Biochemist: The target is a predicted nucleic acid-binding protein with a PIN domain, from Gammaproteobacteria.

Target sequence: MKERSFLDTSVLLATDDTQAPEKQALALALLQAGWASGHAVISTQVLREYFSASTQKLGIPIDLAQRKIELMASQMEVISIDSEDILQAIELNKAQAFSFWEALIIRMAQKSECRVLYSDVIQAERSLAGLQIINPFQSANNSKPS

Starting minibinder: DDDDDDDDEEERRRRRRFLKLLMELGEDDIEHKIRKFFKEMFKGYYSEDEIEEMIKNAKKALKKEAKKLLKEFN

Modelled complex:
């Protein structure tokens, strides 16, 4: 991973999803690349969403989720969200076809000067001010008949 | 006034960038860093055999995905 890259919550959750082993494997490799390079970025929104979904939907023990958050916070750049970030996400939500929560992910990726946003959920047909959105699982779970 | 061709070209660029990352991650020298990290993260929650199986599955899935994407570009 040579470029500053923002990881959406969907990537972190895939690392715990034993029901989707190919996605899990790709997500684990991507997370390791981010840690090895020092170029991975997440926000406090990603951490909150990860804790909630991993423990409530995937049944991950709270202590394991906490330990994973501790490791991510020690090995990755974690960006806090302030009121200006909320206001900017509202503007993006008004101007684009993104939910507010998706707009806040995009805002934090842009604010942190990431070139790439990895997400299974957020889609854009074009670059957003130099930010490219990549679905790392697209060929694994989104096959089109050709 | 439609941009379908531009969208397809942008998607192909994104896929090539991701393929390049997958090929770099499939190299053996990264496996040791992955193993050390997963053993530390999952200690007490998964057995060493389970962690090794996860690492083997990750390496296998990376190789399979890279091979699949290479066929699409050739």
């Amino acid at each position: 991973m040579k470029e500053r890259s923002f990881l959406d919550t969907s990537v972190l959750l895939a690392t715990d999803d034993t029901q989707a082993p190919e996605k899990q494997a790709l997500a684990l490799a991507l997370l390791q690349a981010g840690w090895a390079s020092g170029h991975a970025v997440i926000s406090t929104q990603v951490l909150r969403e990860y804790f909630s979904a991993s423990t409530q939907k995937l049944g991950i023990p709270i202590d394991l989720a906490q330990r994973k958050i501790e490791l991510m916070a020690s090995q990755m750049e974690v960006i806090s969200i302030d009121s200006e970030d909320i206001l900017q996400a509202i503007e993006l939500n008004k101007a684009q076809a993104f939910s507010f929560w998706e707009a806040l992910i995009i805002r934090m990726a842009q604010k942190s000067e990431c070139r790439v946003l990895y997400s299974d959920v957020i889609q854009a047909e074009r670059s957003l001010a130099g930010l490219q959105i990549i679905n790392p699982f697209q060929s694994a779970n989104n096959s089109k008949p050709s | 006034d439609d941009d379908d061709d531009d969208d397809d070209e942008e998607e192909r660029r994104r896929r090539r960038r991701f393929l390049k990352l997958l090929m770099e991650l499939g190299e053996d020298d990264i496996e040791h860093k992955i193993r050390k990290f997963f053993k530390e993260m999952f200690k007490g929650y998964y057995s060493e055999d389970e962690i090794e199986e996860m690492i083997k599955n990750a390496k296998k899935a990376l190789k399979k995905e890279a091979k699949k994407l290479l066929k699409e570009f050739n």

Structural biologist: Every structure and outcome here is computed, and none has experimental confirmation.

Biochemist: What's the predicted binding outcome of L22E, F37L and M41D together?

Structural biologist: A reduction. They put acids at two greasy sites in the binder's first two helices and remove an aromatic ring. Neither design docks convincingly, so contacts can't explain it. The start remains the incumbent.

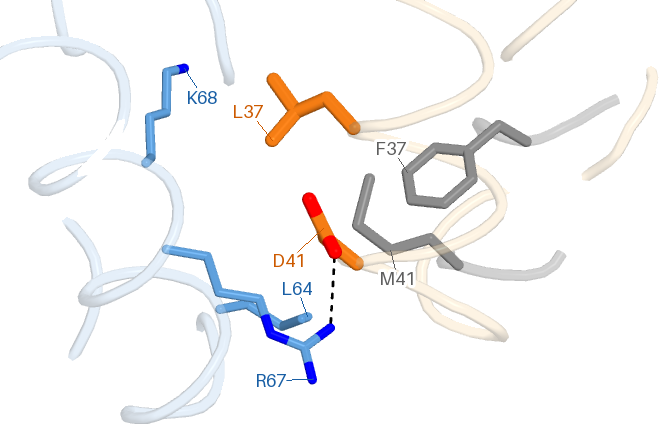
F37L and M41D near target Leu64, Arg67 and Lys68, the old binder overlaid on the new pose, with old side chains gray, new ones orange and target residues blue. Dashes in these pictures mark polar contacts in a single prediction; a bond that most other predictions lack is treated as absent in the text.

Biochemist: How would you tag the prediction for F18Y, A61F and E65D: better, worse or tie?

Structural biologist: Worse. The first helix gains a hydroxyl, and the third a bulky ring and a shorter acid. With the placement still uncertain, the cause is unclear. All three are dropped.

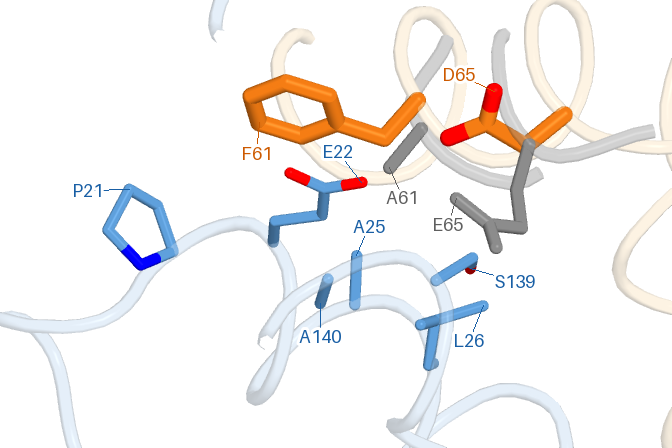
A61F and E65D near target Glu22, Ala25 and Leu26.

Biochemist: My colleague expects K68R to bind more poorly than the incumbent. Do the predictions agree?

Structural biologist: No, predicted binding is comparable. The third helix keeps its positive charge, and the arginine finds no lasting contact with the target. The binder retains Lys68.

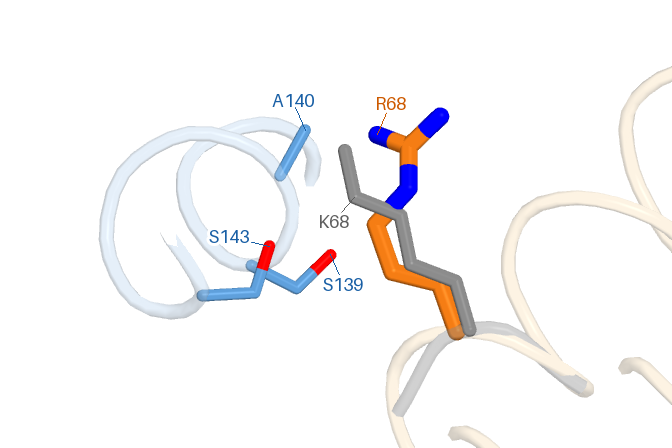
K68R near target Ser139, Ala140 and Ser143.

Biochemist: What do the predictions give for L25M, N57K and K64R?

Structural biologist: No meaningful shift. Two conservative swaps and an added positive charge on the third helix leave the binder without a reliable pose. The incumbent stands.

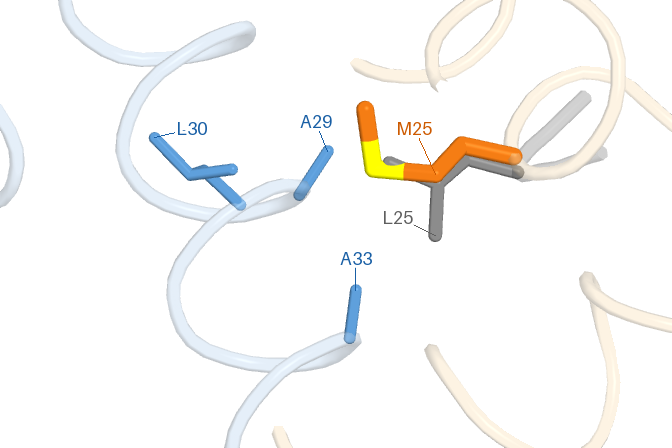
L25M near target Ala29, Leu30 and Ala33.

Biochemist: Better, worse or tie for R17F?

Structural biologist: A predicted tie. A ring replaces a positive charge in the first helix, but the docking stays unresolved, and the mutation isn't kept.

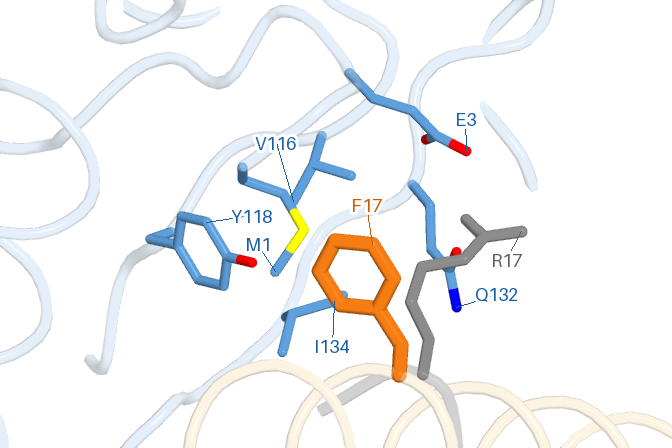
R17F near target Glu3, Val116, Tyr118 and Ile134.

Biochemist: Is my colleague right to expect weaker binding from F42Y?

Structural biologist: No, it's predicted to bind more strongly, and a credible pose emerges. Tyr42, on the binder's second helix, rests against target Leu28 and Leu64 and hydrogen-bonds to target Lys68. The hydroxyl is the only addition, so it probably helps fix the ring in place on that greasy patch. This candidate becomes the incumbent.

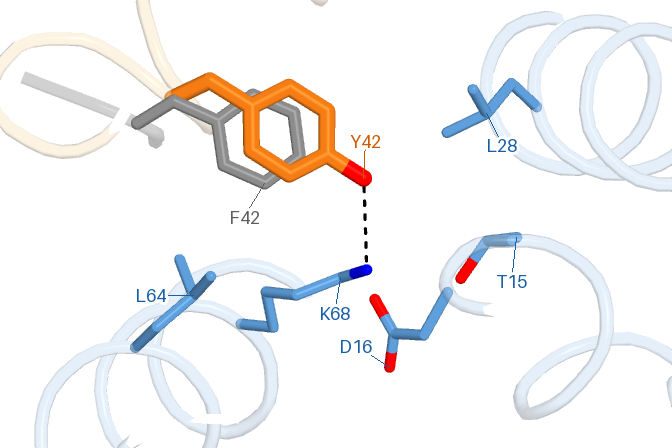
F42Y with target Leu28, Leu64 and Lys68.

Biochemist: How do L21K and K71R affect predicted binding?

Structural biologist: They reduce it, and the pose becomes uncertain. Leu21 in the binder's first helix lies against target Met1 and Tyr118, where a charge plausibly fits badly. Binder Lys71 has no stable contact to lose, though the two mutations aren't separated. Neither is kept.

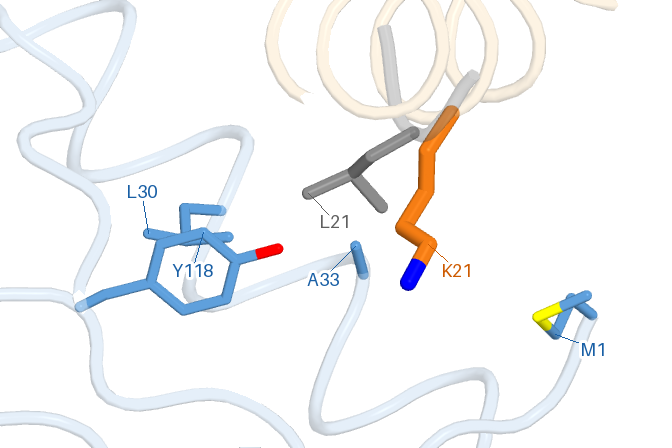
L21K near target Met1 and Tyr118.

Biochemist: Which tag goes on the candidate with E40R, M41L and K64R?

Structural biologist: Better, by prediction. On the binder's second helix, Arg40 keeps the glutamate's contact with target Leu71 and also reaches Trp35. Leu41, like the methionine, sits against target Lys68 and Leu71, while its backbone now hydrogen-bonds to target Arg67. Binder Arg64 preserves the salt bridge to target Glu22. The new contacts suggest a snugger second helix, but credit goes to the set, and all three carry forward.

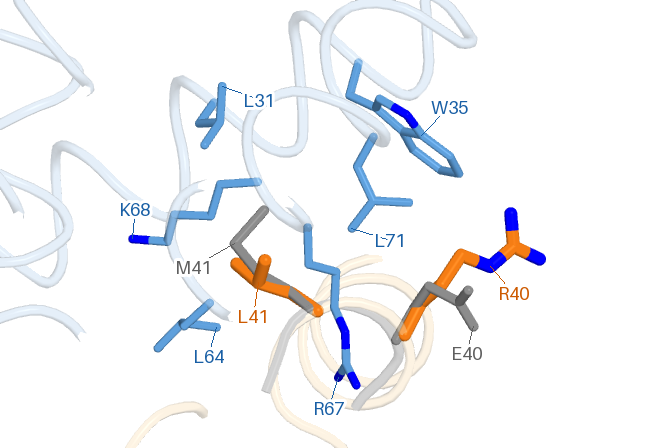
M41L and E40R with target Trp35, Arg67, Lys68 and Leu71.

Biochemist: My colleague suspects L41E, A61Q and E65D weaken binding. Your opinion?

Structural biologist: The prediction backs your colleague, by a wide margin. No dependable pose survives. Binder position 41 trades its hydrophobic fit against target Lys68 and Leu71 for a charge, and both third-helix mutations alter residues touching target Leu26. An acid at 41 and aspartate at 65 have each appeared in two losing candidates, though never alone. The incumbent holds.

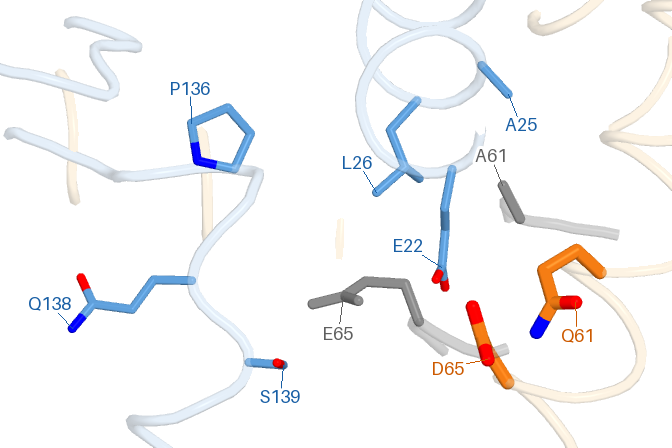
E65D and A61Q near target Glu22, Leu26 and Pro136, with the variant overlaid on the earlier design's pose.

Biochemist: What's the computed outcome of R17N, Y42F and L69H?

Structural biologist: A large reduction, with the docking in doubt again. Binder Arg17 forms a salt bridge with target Glu3 and a hydrogen bond with Gln132, which the shorter, neutral asparagine is unlikely to reproduce. Y42F removes the hydroxyl that helped earlier, while binder Leu69 has no regular partner. Either of the first two could explain it, and the set is discarded.

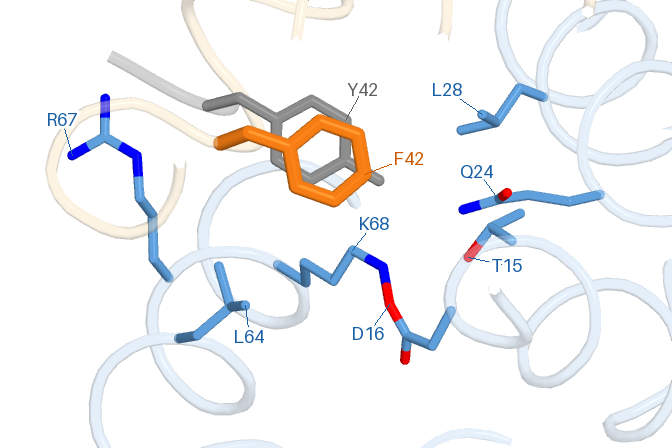
Y42F near target Leu28, Leu64 and Lys68.

Biochemist: Tag I30M with E65Q: better, worse or tie?

Structural biologist: Predicted better. Gln65 on the binder's third helix keeps the contact with target Leu26 and adds a hydrogen bond to the backbone of target Pro136. An amide can donate to a backbone carbonyl, which a charged glutamate can't. That probably matters more than binder position 30, which goes from grazing target Gln32 to no steady contact. Both join the incumbent, despite small first-helix losses at target Val116 and Met1.

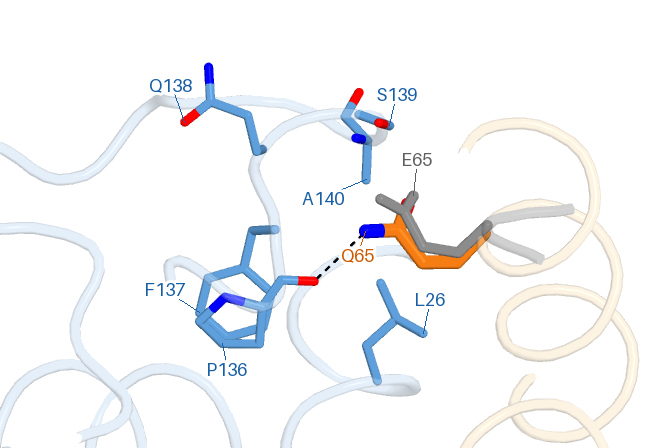
E65Q with target Leu26, Pro136 and Gln138.

Biochemist: Would F37E, Y45F and Q65K bind more poorly, as my colleague thinks?

Structural biologist: Yes, far more poorly in the prediction. Binder Glu37 still meets target Gln32 and Trp35 but loses the ring's contact with Leu31. In the binder's loop, Phe45 gives up target Pro61 and the tyrosine's hydrogen bond to the Leu64 backbone. Binder Lys65 bonds to the backbone of target Gln138 instead of Pro136. The lost packing and hydroxyl seem the likeliest causes, and none of the three stays.

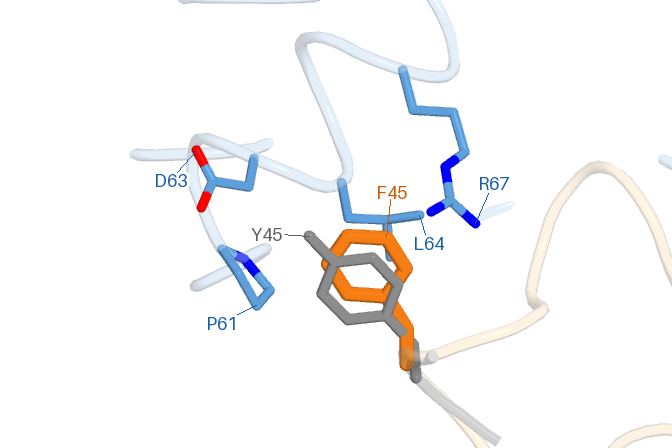
Y45F with target Pro61, Asp63, Leu64 and Arg67.

Biochemist: What's predicted for F38M and L62Y?

Structural biologist: A reduction. Binder Phe38 presses on target Leu28, which methionine only brushes. Binder Leu62 fits against the small target Ala29, whereas tyrosine loses it and just skims Leu26. Binder Phe18 and Arg64 also lose packing, so the helices may seat less well despite two new hydrogen bonds elsewhere. The incumbent stays.

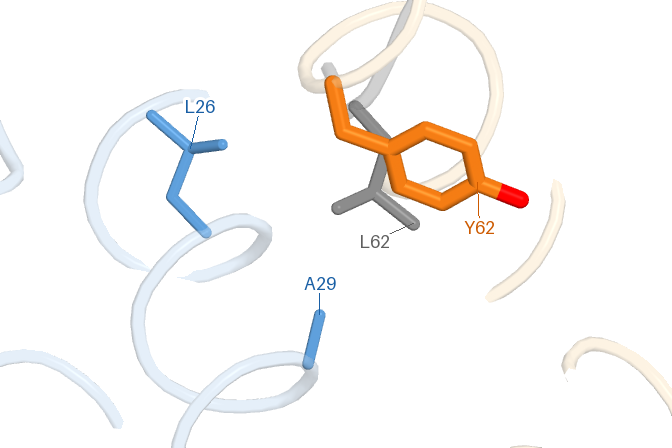
L62Y with target Leu26 and Ala29.

Biochemist: And the tag for E11Y?

Structural biologist: Better, as modelled. Glu11 in the binder's first helix has no consistent partner, while tyrosine reaches Pro145 in the target's tail. Aromatic rings pack well on proline, which may explain the gain, and binder Glu10 now touches target Gln132. Tyr11 carries forward.

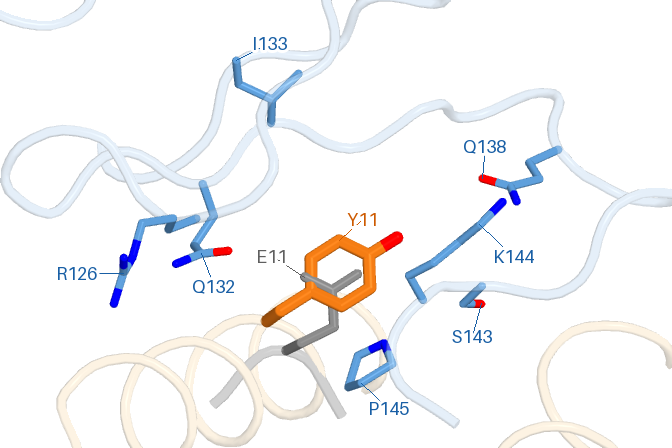
E11Y near target Gln132 and Pro145.

Biochemist: My colleague expects R14A, K33P and A58I to weaken binding. Is that so?

Structural biologist: No, predicted binding strengthens. Binder Ala58 hardly reaches target Ala25, but isoleucine packs against both Ala25 and Leu28, plausibly filling a hydrophobic gap. Binder Ala14 keeps touching target Gln132 and forfeits a salt bridge to Glu3, but also removes a positive charge near target Arg115. Binder Pro33, like the lysine, only grazes target Gln32. Their separate effects are unknown, and all three enter the incumbent.

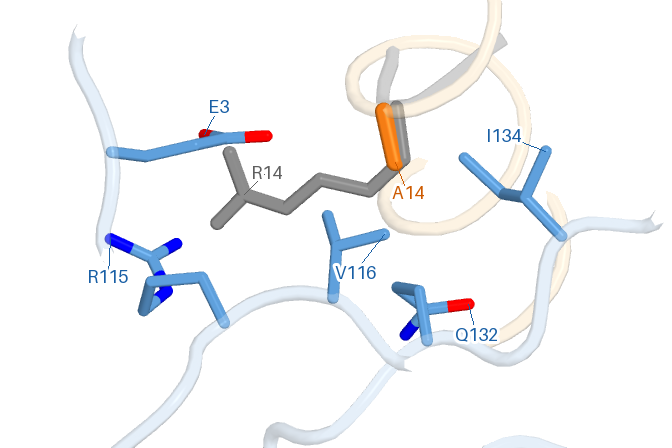
R14A near target Glu3, Arg115 and Gln132.

Biochemist: What's the expected binding outcome of L69I?

Structural biologist: No meaningful shift. This third-helix position lies at the rim, trading a faint touch on target Ala140 for one on Gln138. A few new first-helix contacts bring no clear benefit, so the binder keeps Leu69.

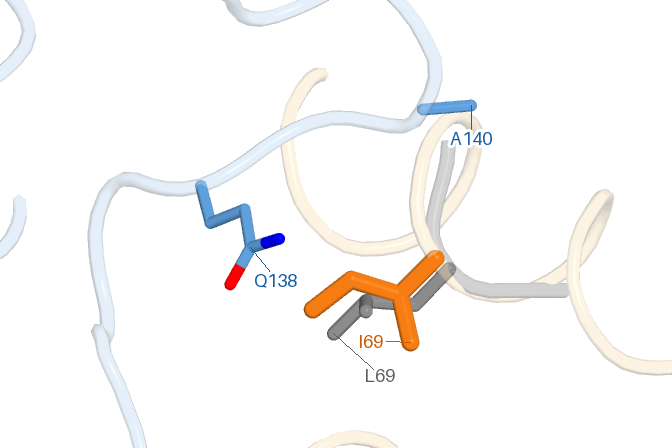
L69I near target Gln138 and Ala140.

Biochemist: Better, worse or tie for K43G?

Structural biologist: Predicted worse. This binder loop residue keeps its backbone hydrogen bond to target Arg67, so its own contacts don't explain the drop. Glycine may loosen the loop, as second-helix contacts with the target are reshuffled, some lost and some gained. Lys43 stays.

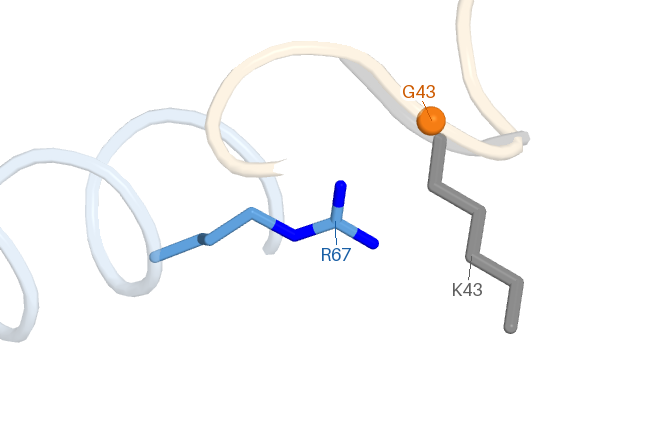
K43G with target Arg67.

Biochemist: Which design comes out best overall?

Structural biologist: The one carrying E11Y, R14A, I30M, K33P, E40R, M41L, F42Y, A58I, K64R and E65Q. It is predicted to bind far better than the start, with a confident interface.

Final sequence: DDDDDDDDEEYRRARRRFLKLLMELGEDDMEHPIRKFFKRLYKGYYSEDEIEEMIKNIKKALKRQAKKLLKEFN

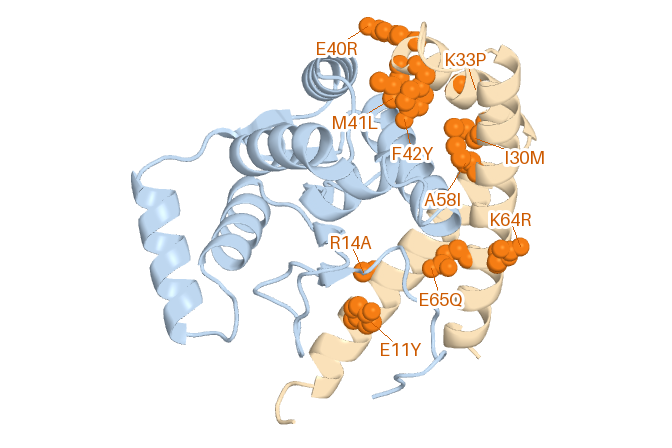
The final complex, with the target pale blue, the binder pale orange and side chains that differ from the start as orange spheres.

Biochemist: So what does this target want from a binder?

Structural biologist: The predictions favor a hydrophobic core against its helices. Binder Phe37, Phe38 and Leu41 cover target Leu28, Leu31, Trp35 and Leu71, while aliphatic Ile58 and Leu62 fit over target Ala25 and Ala29. On the first helix, binder Phe18 and Leu21 cover target Tyr118, Ile134 and Met1.

Around that core, they favor well-placed polar groups. Binder Tyr42, bonding to target Lys68, has the clearest support, and Tyr45 similarly bonds to the target's Leu64 backbone. Binder Gln65 reaches the backbone of target Pro136 and Gln138, while Arg17 and Arg64 pair with target Glu3 and Glu22. Tyrosine is also favored at binder position 11, although its contact with the target's tail doesn't persist in the final model.

They disfavor glycine at binder position 43. With less certainty, since these mutations come in groups, they also disfavor charges at 21, 37 and 41, aspartate or lysine at 65, methionine at 38 or tyrosine at 62, and removing the hydroxyl at 42 or 45.